Biochemist: The target is a LAGLIDADG endonuclease from Fusarium.

Target sequence: MTDFWQARVYDQRNLKGSHEDVHGYKCGNVGSSKFKVNSIHLRSKTFCYLYQKKDCKGSRIYVSRDVNDLHLDTVNSVLCVNNPN

Starting minibinder: LKKLLKELMNQFDEVDEKARKEAIKDVREDLGDKADKLVEDYFKRHRKFFKKMFRNYAKFALEYGLSKDEIKKNAKDAFAIMAEHDIVYGQ

Predicted starting complex, target first:
């Protein structure tokens, strides 16, 4: 119950600052003018797609591990699912 | 909880079919008539992978208290999104 999130996005590098929870199998719109996604923490056996546009549209990158510094101009939505392996 | 998981796994083919049909609609917007074969082949190749994903997700989500209907909808949506992007934008 306390651990339903599949990933957390952070507004600072190295999993620091404020965070937003990403629930599994749901496209989650993240970020705002006051929250730029700079790092991401994944639950074990998780992979995520990070999208440039909202609603999981447009270009994406694939991440399968924590990323301490994403180096991305924008991340506006995230879809995370479990890795069955 | 094991009873509900068994019921959900009996419904995987329904979820897979609905995701495939939704992906066809979405891919047609970009690739036209080529979409049907590409999506069909994609879901065929990914069937085992999606089934394992669905089982693990259903276990986790049932423990959190999501309904069977919510779990099926979320999985359908996620599989369709994954398929559309993998097909249209290339792996």
């Amino acid at each position: 119950m306390t651990d339903f999130w599949q990933a957390r996005v952070y507004d600072q590098r190295n999993l620091k600052g404020s965070h937003e929870d990403v629930h599994g199998y749901k496209c989650g719109n993240v970020g705002s003018s006051k929250f730029k996604v700079n790092s991401i923490h994944l639950r074990s056996k998780t992979f995520c797609y990070l999208y440039q546009k909202k609603d999981c549209k447009g270009s994406r990158i694939y991440v399968s591990r924590d990323v301490n510094d994403l180096h991305l101009d924008t991340v506006n939505s995230v879809l995370c699912v479990n890795n069955p392996n | 909880l094991k009873k509900l998981l068994k019921e959900l796994m009996n419904q995987f083919d329904e979820v897979d079919e609905k995701a495939r049909k939704e992906a066809i609609k979405d891919v047609r917007e970009d690739l036209g008539d080529k979409a049907d074969k590409l999506v069909e082949d994609y879901f065929k190749r990914h069937r085992k992978f999606f089934k394992k994903m669905f089982r693990n997700y259903a276990k986790f989500a049932l423990e959190y208290g999501l309904s069977k209907d919510e779990i099926k909808k979320n999985a359908k949506d996620a599989f369709a999104i994954m398929a559309e992007h993998d097909i249209v934008y290339g792996q």

Structural biologist: Every structure and change in binding here is predicted, not measured.

Biochemist: Does the binder's L66->F mutation enhance affinity over the starting design?

Structural biologist: No, predicted affinity is greatly diminished. L66, in a loop, rests against target F4, whereas phenylalanine finds no lasting contact. The larger ring probably fits poorly there.

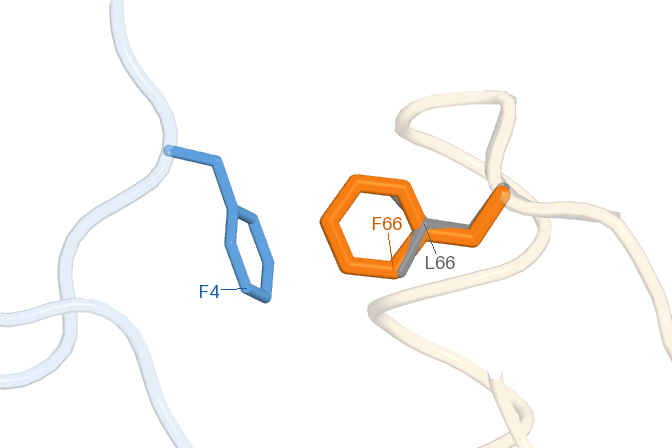
L66->F beside target F4, with the old side chain gray, the new one orange and the target blue. Only one of the repeated predictions is pictured each time, with dashes for its possible hydrogen bonds; the discussion ignores those that don't recur across predictions.

Biochemist: How does I81->L alter recognition of the target?

Structural biologist: Predicted recognition is essentially unchanged. Both side chains meet target L79 from helix 3, so the branching seems unimportant. I81 stays.

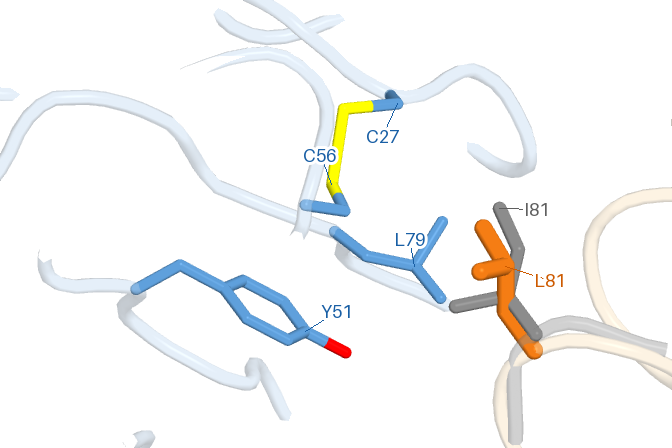
I81->L with target C27, Y51, C56 and L79.

Biochemist: Does the F60->D candidate bind less or more avidly?

Structural biologist: About equally avidly, as modelled. F60, in helix 2, lies against target D3 and F4, while aspartate only grazes F4. The ring apparently adds little, but the starting design stands.

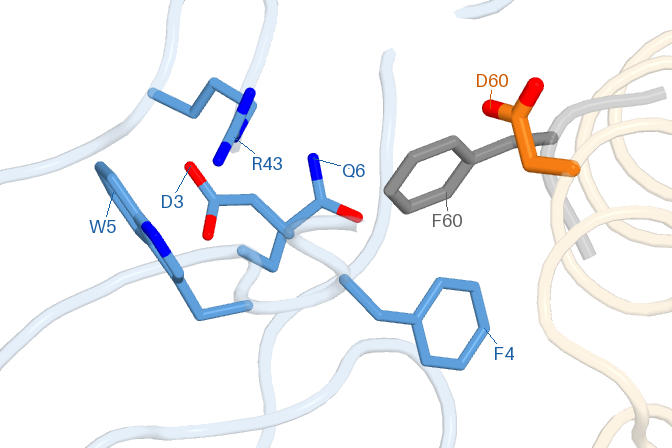
F60->D with target D3, F4 and R43.

Biochemist: What's the verdict on F54->I with Y64->E?

Structural biologist: Unfavourable, with much weaker predicted binding. In helix 2, Y64 covers target M1 and F4, while F54 has no stable target contact. The candidate cannot be placed reliably, so its contacts cannot tell us which mutation is responsible.

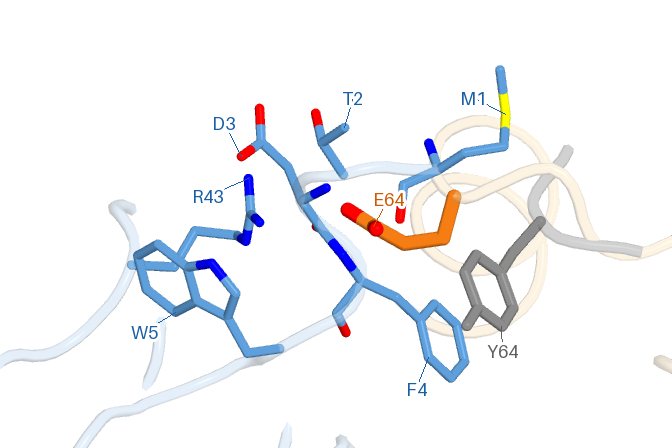
Y64->E overlaid on the earlier pose, near target M1, D3 and F4.

Biochemist: Is binding preserved, improved or reduced following F60->L and F79->Y?

Structural biologist: Sharply reduced, in the prediction. Originally F60 meets target D3 and F4, and F79, in helix 3, meets target Y25. The new binding arrangement is uncertain. Since position 60 tolerates aspartate, I suspect the added hydroxyl at 79, but that mutation is not isolated.

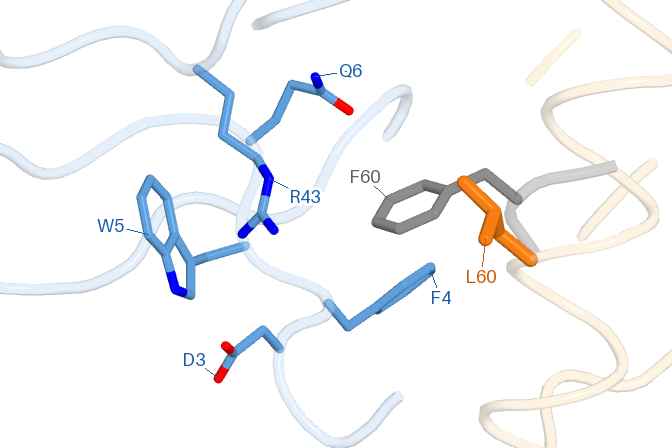
F60->L with target D3, F4 and R43.

Biochemist: Briefly, what is the expected effect of E63->M with H85->E?

Structural biologist: No real effect on binding is expected. E63, in helix 2, only brushes target M1, and methionine makes no consistent contact. In helix 3, E85 sits against target Y51 and R60 as histidine does, replacing a hydrogen bond to that arginine with a salt bridge. The cost of desolvating the charges may offset their attraction. Neither mutation is kept.

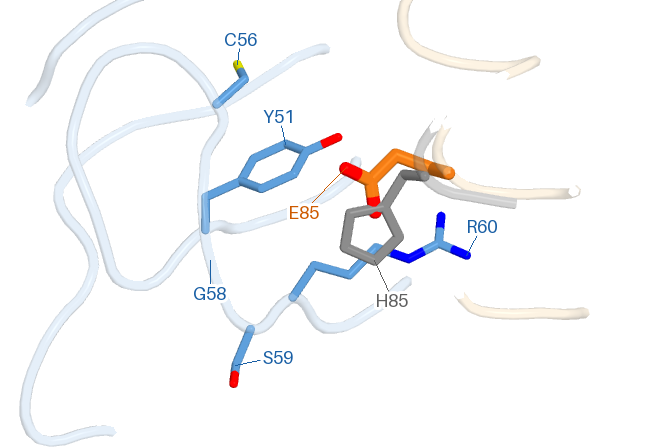
H85->E with target Y51 and R60.

Biochemist: Does Y57->L with A78->W enhance affinity?

Structural biologist: No, computed affinity falls steeply. Y57 in helix 2 and A78 in helix 3 both touch target Y25, and the candidate has no dependable placement. Tryptophan may crowd that tyrosine, leucine may cover it poorly, or both.

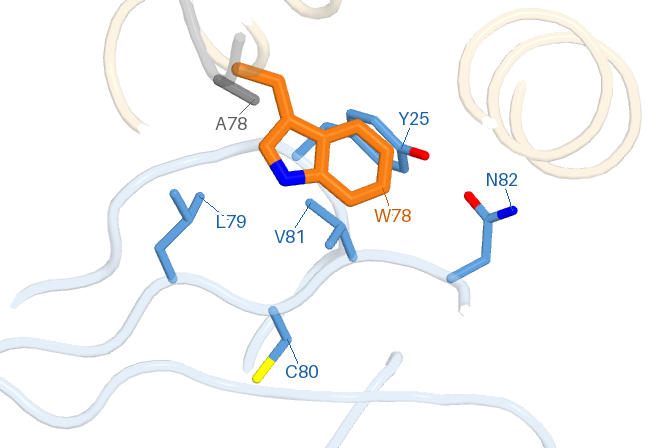
A78->W overlaid on the earlier pose, near target Y25, L79 and V81.

Biochemist: How does Y64->E alone alter recognition?

Structural biologist: Predicted recognition worsens greatly. Glutamate still reaches target F4 but loses M1. Elsewhere, binder N74 loses target K26, and binder F79 loses target Y25. This mutation is damaging even without F54->I, perhaps because the ring helps seat the wider interface.

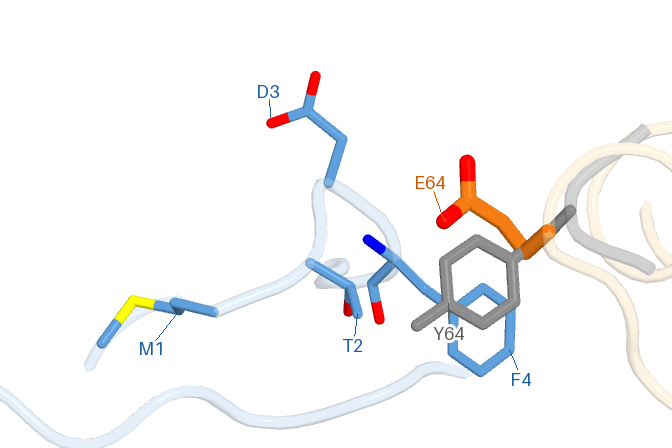
Y64->E with target M1, T2, D3 and F4.

Biochemist: Does F60->E bind less or more avidly than the starting design?

Structural biologist: More avidly, by prediction. Glutamate gives up target D3, keeps F4 and forms a salt bridge with target R43, while binder Y57 gains contact with F4. One methylene longer than aspartate, it plausibly reaches a charge the shorter acid cannot. This becomes the best design so far.

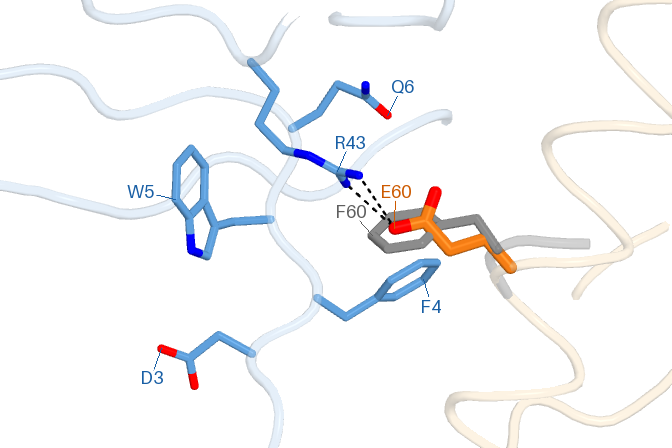
F60->E with target D3, F4 and R43.

Biochemist: What's the verdict on adding K3->R and H85->N?

Structural biologist: Favourable: predicted binding improves. Position 3, in helix 1, has no lasting target contact either way. N85 keeps histidine's contacts with target Y51 and R60 and adds a hydrogen bond to Y51. That makes it the likelier contributor, though the two mutations are not separated. Both carry forward.

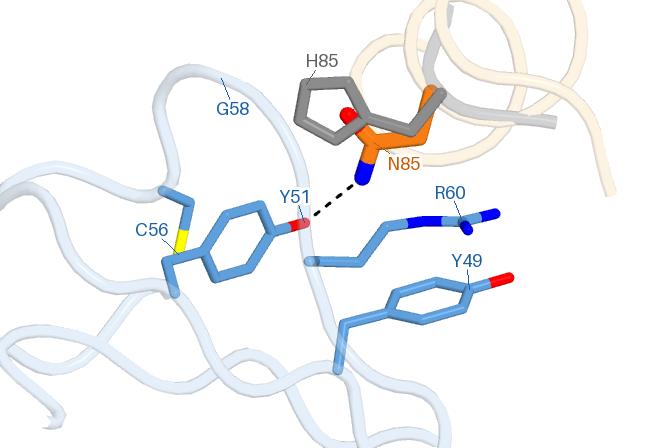
H85->N with target Y49, Y51 and R60.

Biochemist: Is binding preserved, improved or reduced following G90->S?

Structural biologist: Preserved, as computed. This loop glycine has no regular partner, whereas serine hydrogen-bonds to target R60. Such a bond may merely replace one with water. G90 stays.

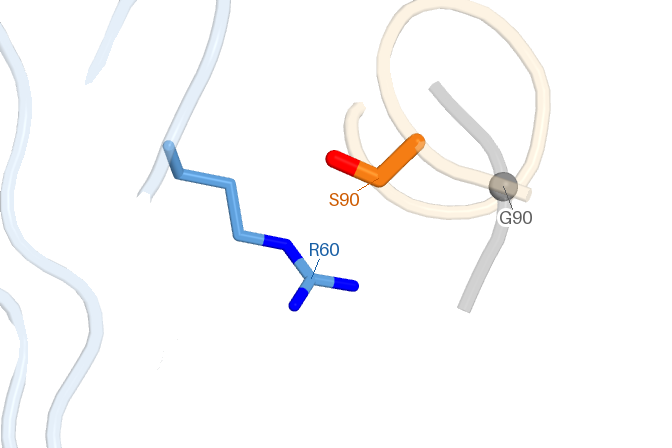
G90->S beside target R60.

Biochemist: In short, what should I expect from M53->V?

Structural biologist: It is expected to diminish binding severely. M53, in helix 2, nestles against target Y25, V81 and P84, with backbone hydrogen bonds to Y25 and N82. Valine loses V81 and both bonds. Binder F49 and Y89 also lose target P84 and S59 respectively, although binder K52 gains a hydrogen bond to target N85. A short, branched side chain probably cannot fill methionine's space.

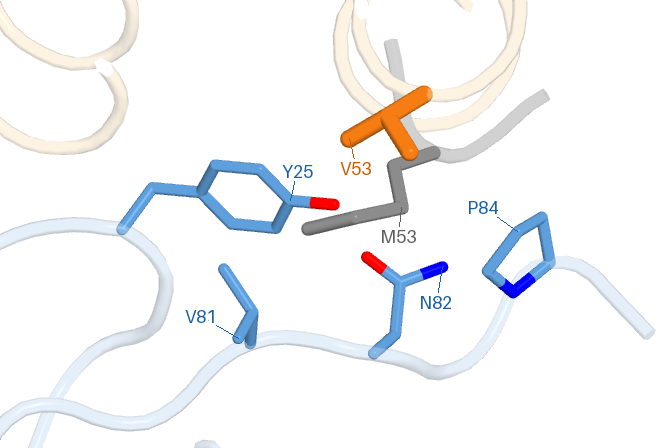
M53->V with target Y25, V81, N82 and P84.

Biochemist: Does the binder's N85->P enhance affinity over the best design so far?

Structural biologist: No, predicted affinity is comparable. Proline keeps target R60 but loses Y51, hydrogen bond included. Binder A78 gains target L79, and binder M82 gains a backbone hydrogen bond to target R60, while contacts with target C56, G58 and S59 disappear. These shifts may cancel out, and proline is not adopted.

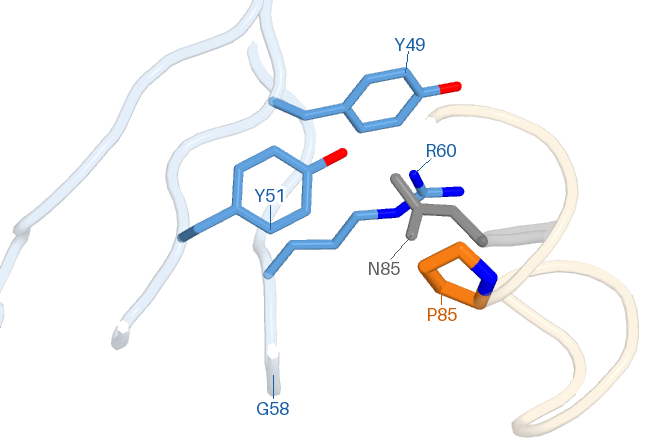
N85->P with target Y51, G58 and R60.

Biochemist: How does F54->I with E60->R alter recognition?

Structural biologist: Modelled recognition worsens drastically. Beforehand, F54 only skims target Y25 and E60 pairs with target R43; afterwards, no trustworthy arrangement emerges. Repulsion between arginines is plausible, but isoleucine might also disturb the binder's fold, so neither takes sole blame.

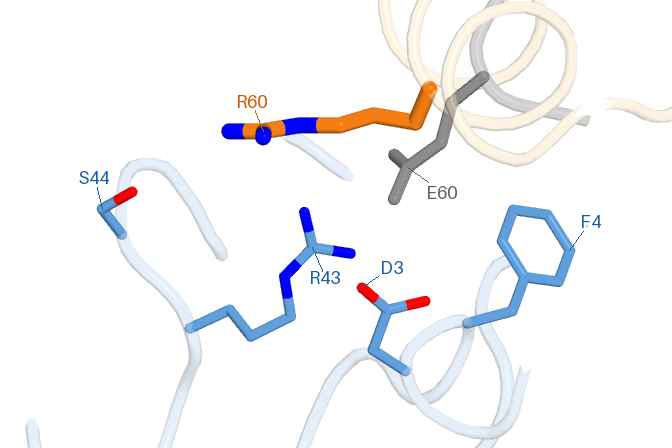
E60->R overlaid on the earlier pose, near target F4 and R43.

Biochemist: Does the Y57->W candidate bind less or more avidly?

Structural biologist: Less avidly, the prediction says. Tryptophan retains target F4 and Y25 and adds G24, but binder A61, N74 and I81 lose target F4, K26 and C56 respectively. The bigger ring may prop the surfaces apart, and Y57 stays.

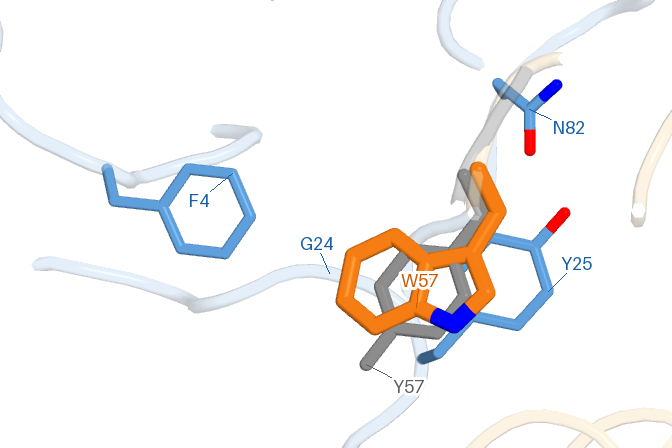
Y57->W with target F4, G24 and Y25.

Biochemist: What's the verdict on I81->L in the best design so far?

Structural biologist: Neutral, with predicted binding about the same. Either residue touches target C56 and L79, again suggesting that both hydrophobic shapes fit. I81 remains.

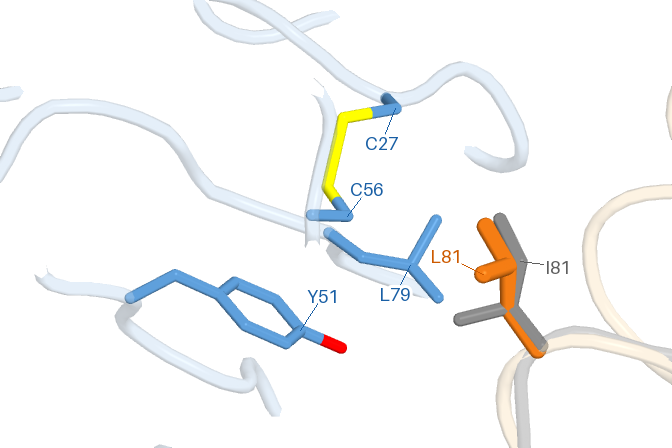
I81->L with target C56 and L79.

Biochemist: Is binding preserved, improved or reduced following the binder's N85->G?

Structural biologist: Improved, in the prediction, so glycine is kept. It loses the hydrogen bond to target Y51 and scarcely reaches target R60, while binder A78 gains target L79. Removing the side chain may let helix 3 settle better. However, proline brings that same new contact without a benefit, so the contacts do not fully explain this.

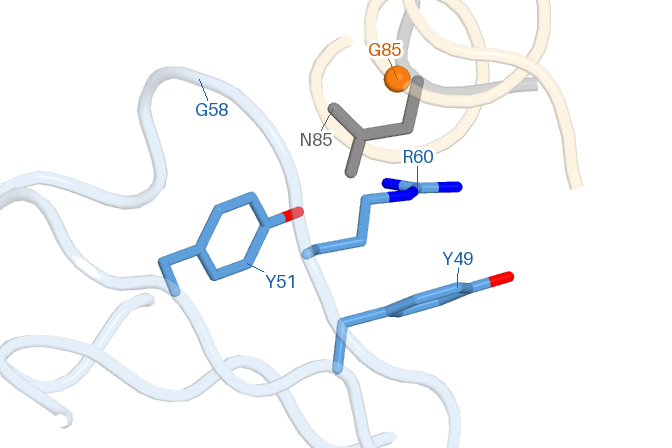
N85->G with target Y49, Y51 and R60.

Biochemist: Which candidate is best overall?

Structural biologist: The one carrying K3->R, F60->E and H85->G relative to the start. Its predicted binding is far better, and its interface is modelled with confidence.

Its sequence: LKRLLKELMNQFDEVDEKARKEAIKDVREDLGDKADKLVEDYFKRHRKFFKKMFRNYAKEALEYGLSKDEIKKNAKDAFAIMAEGDIVYGQ

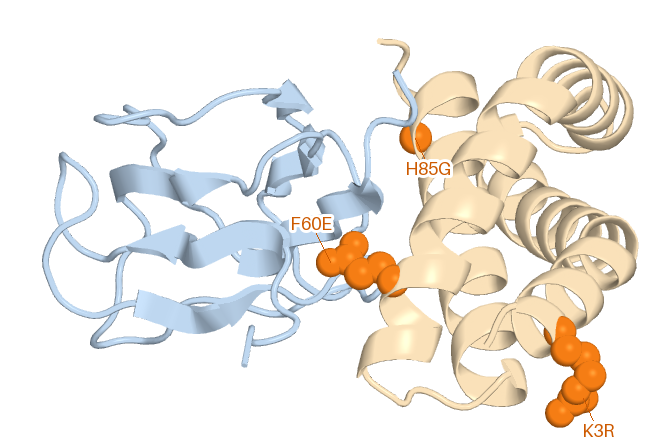
The whole final complex, with the target pale blue, the binder pale orange and side chains that differ from the start as orange spheres.

Biochemist: What does this target want from a binder?

Structural biologist: The predictions favour a closely fitted, largely hydrophobic face on helices 2 and 3. Binder Y57, A61, Y64 and the loop's L66 gather around target F4, while binder M53, Y57, A78 and F79 surround target Y25. Single mutations support a long, flexible methionine at 53, tyrosines at 57 and 64, and leucine at 66. Position 81 accepts isoleucine or leucine. Binder F49 and M82 meet target F47, and binder D86 pairs with target R60, though no mutation tests these.

Beyond that core, they favour glutamate at 60, within reach of target R43, and glycine at 85. They disfavour bigger rings at 57 or 66, a short branched residue at 53 and an acid at 64. Isoleucine at 54, leucine at 57, arginine or leucine at 60, tryptophan at 78 and tyrosine at 79 are suspect only from paired mutations. Extra polar bonds to target R60 bring no clear predicted gain.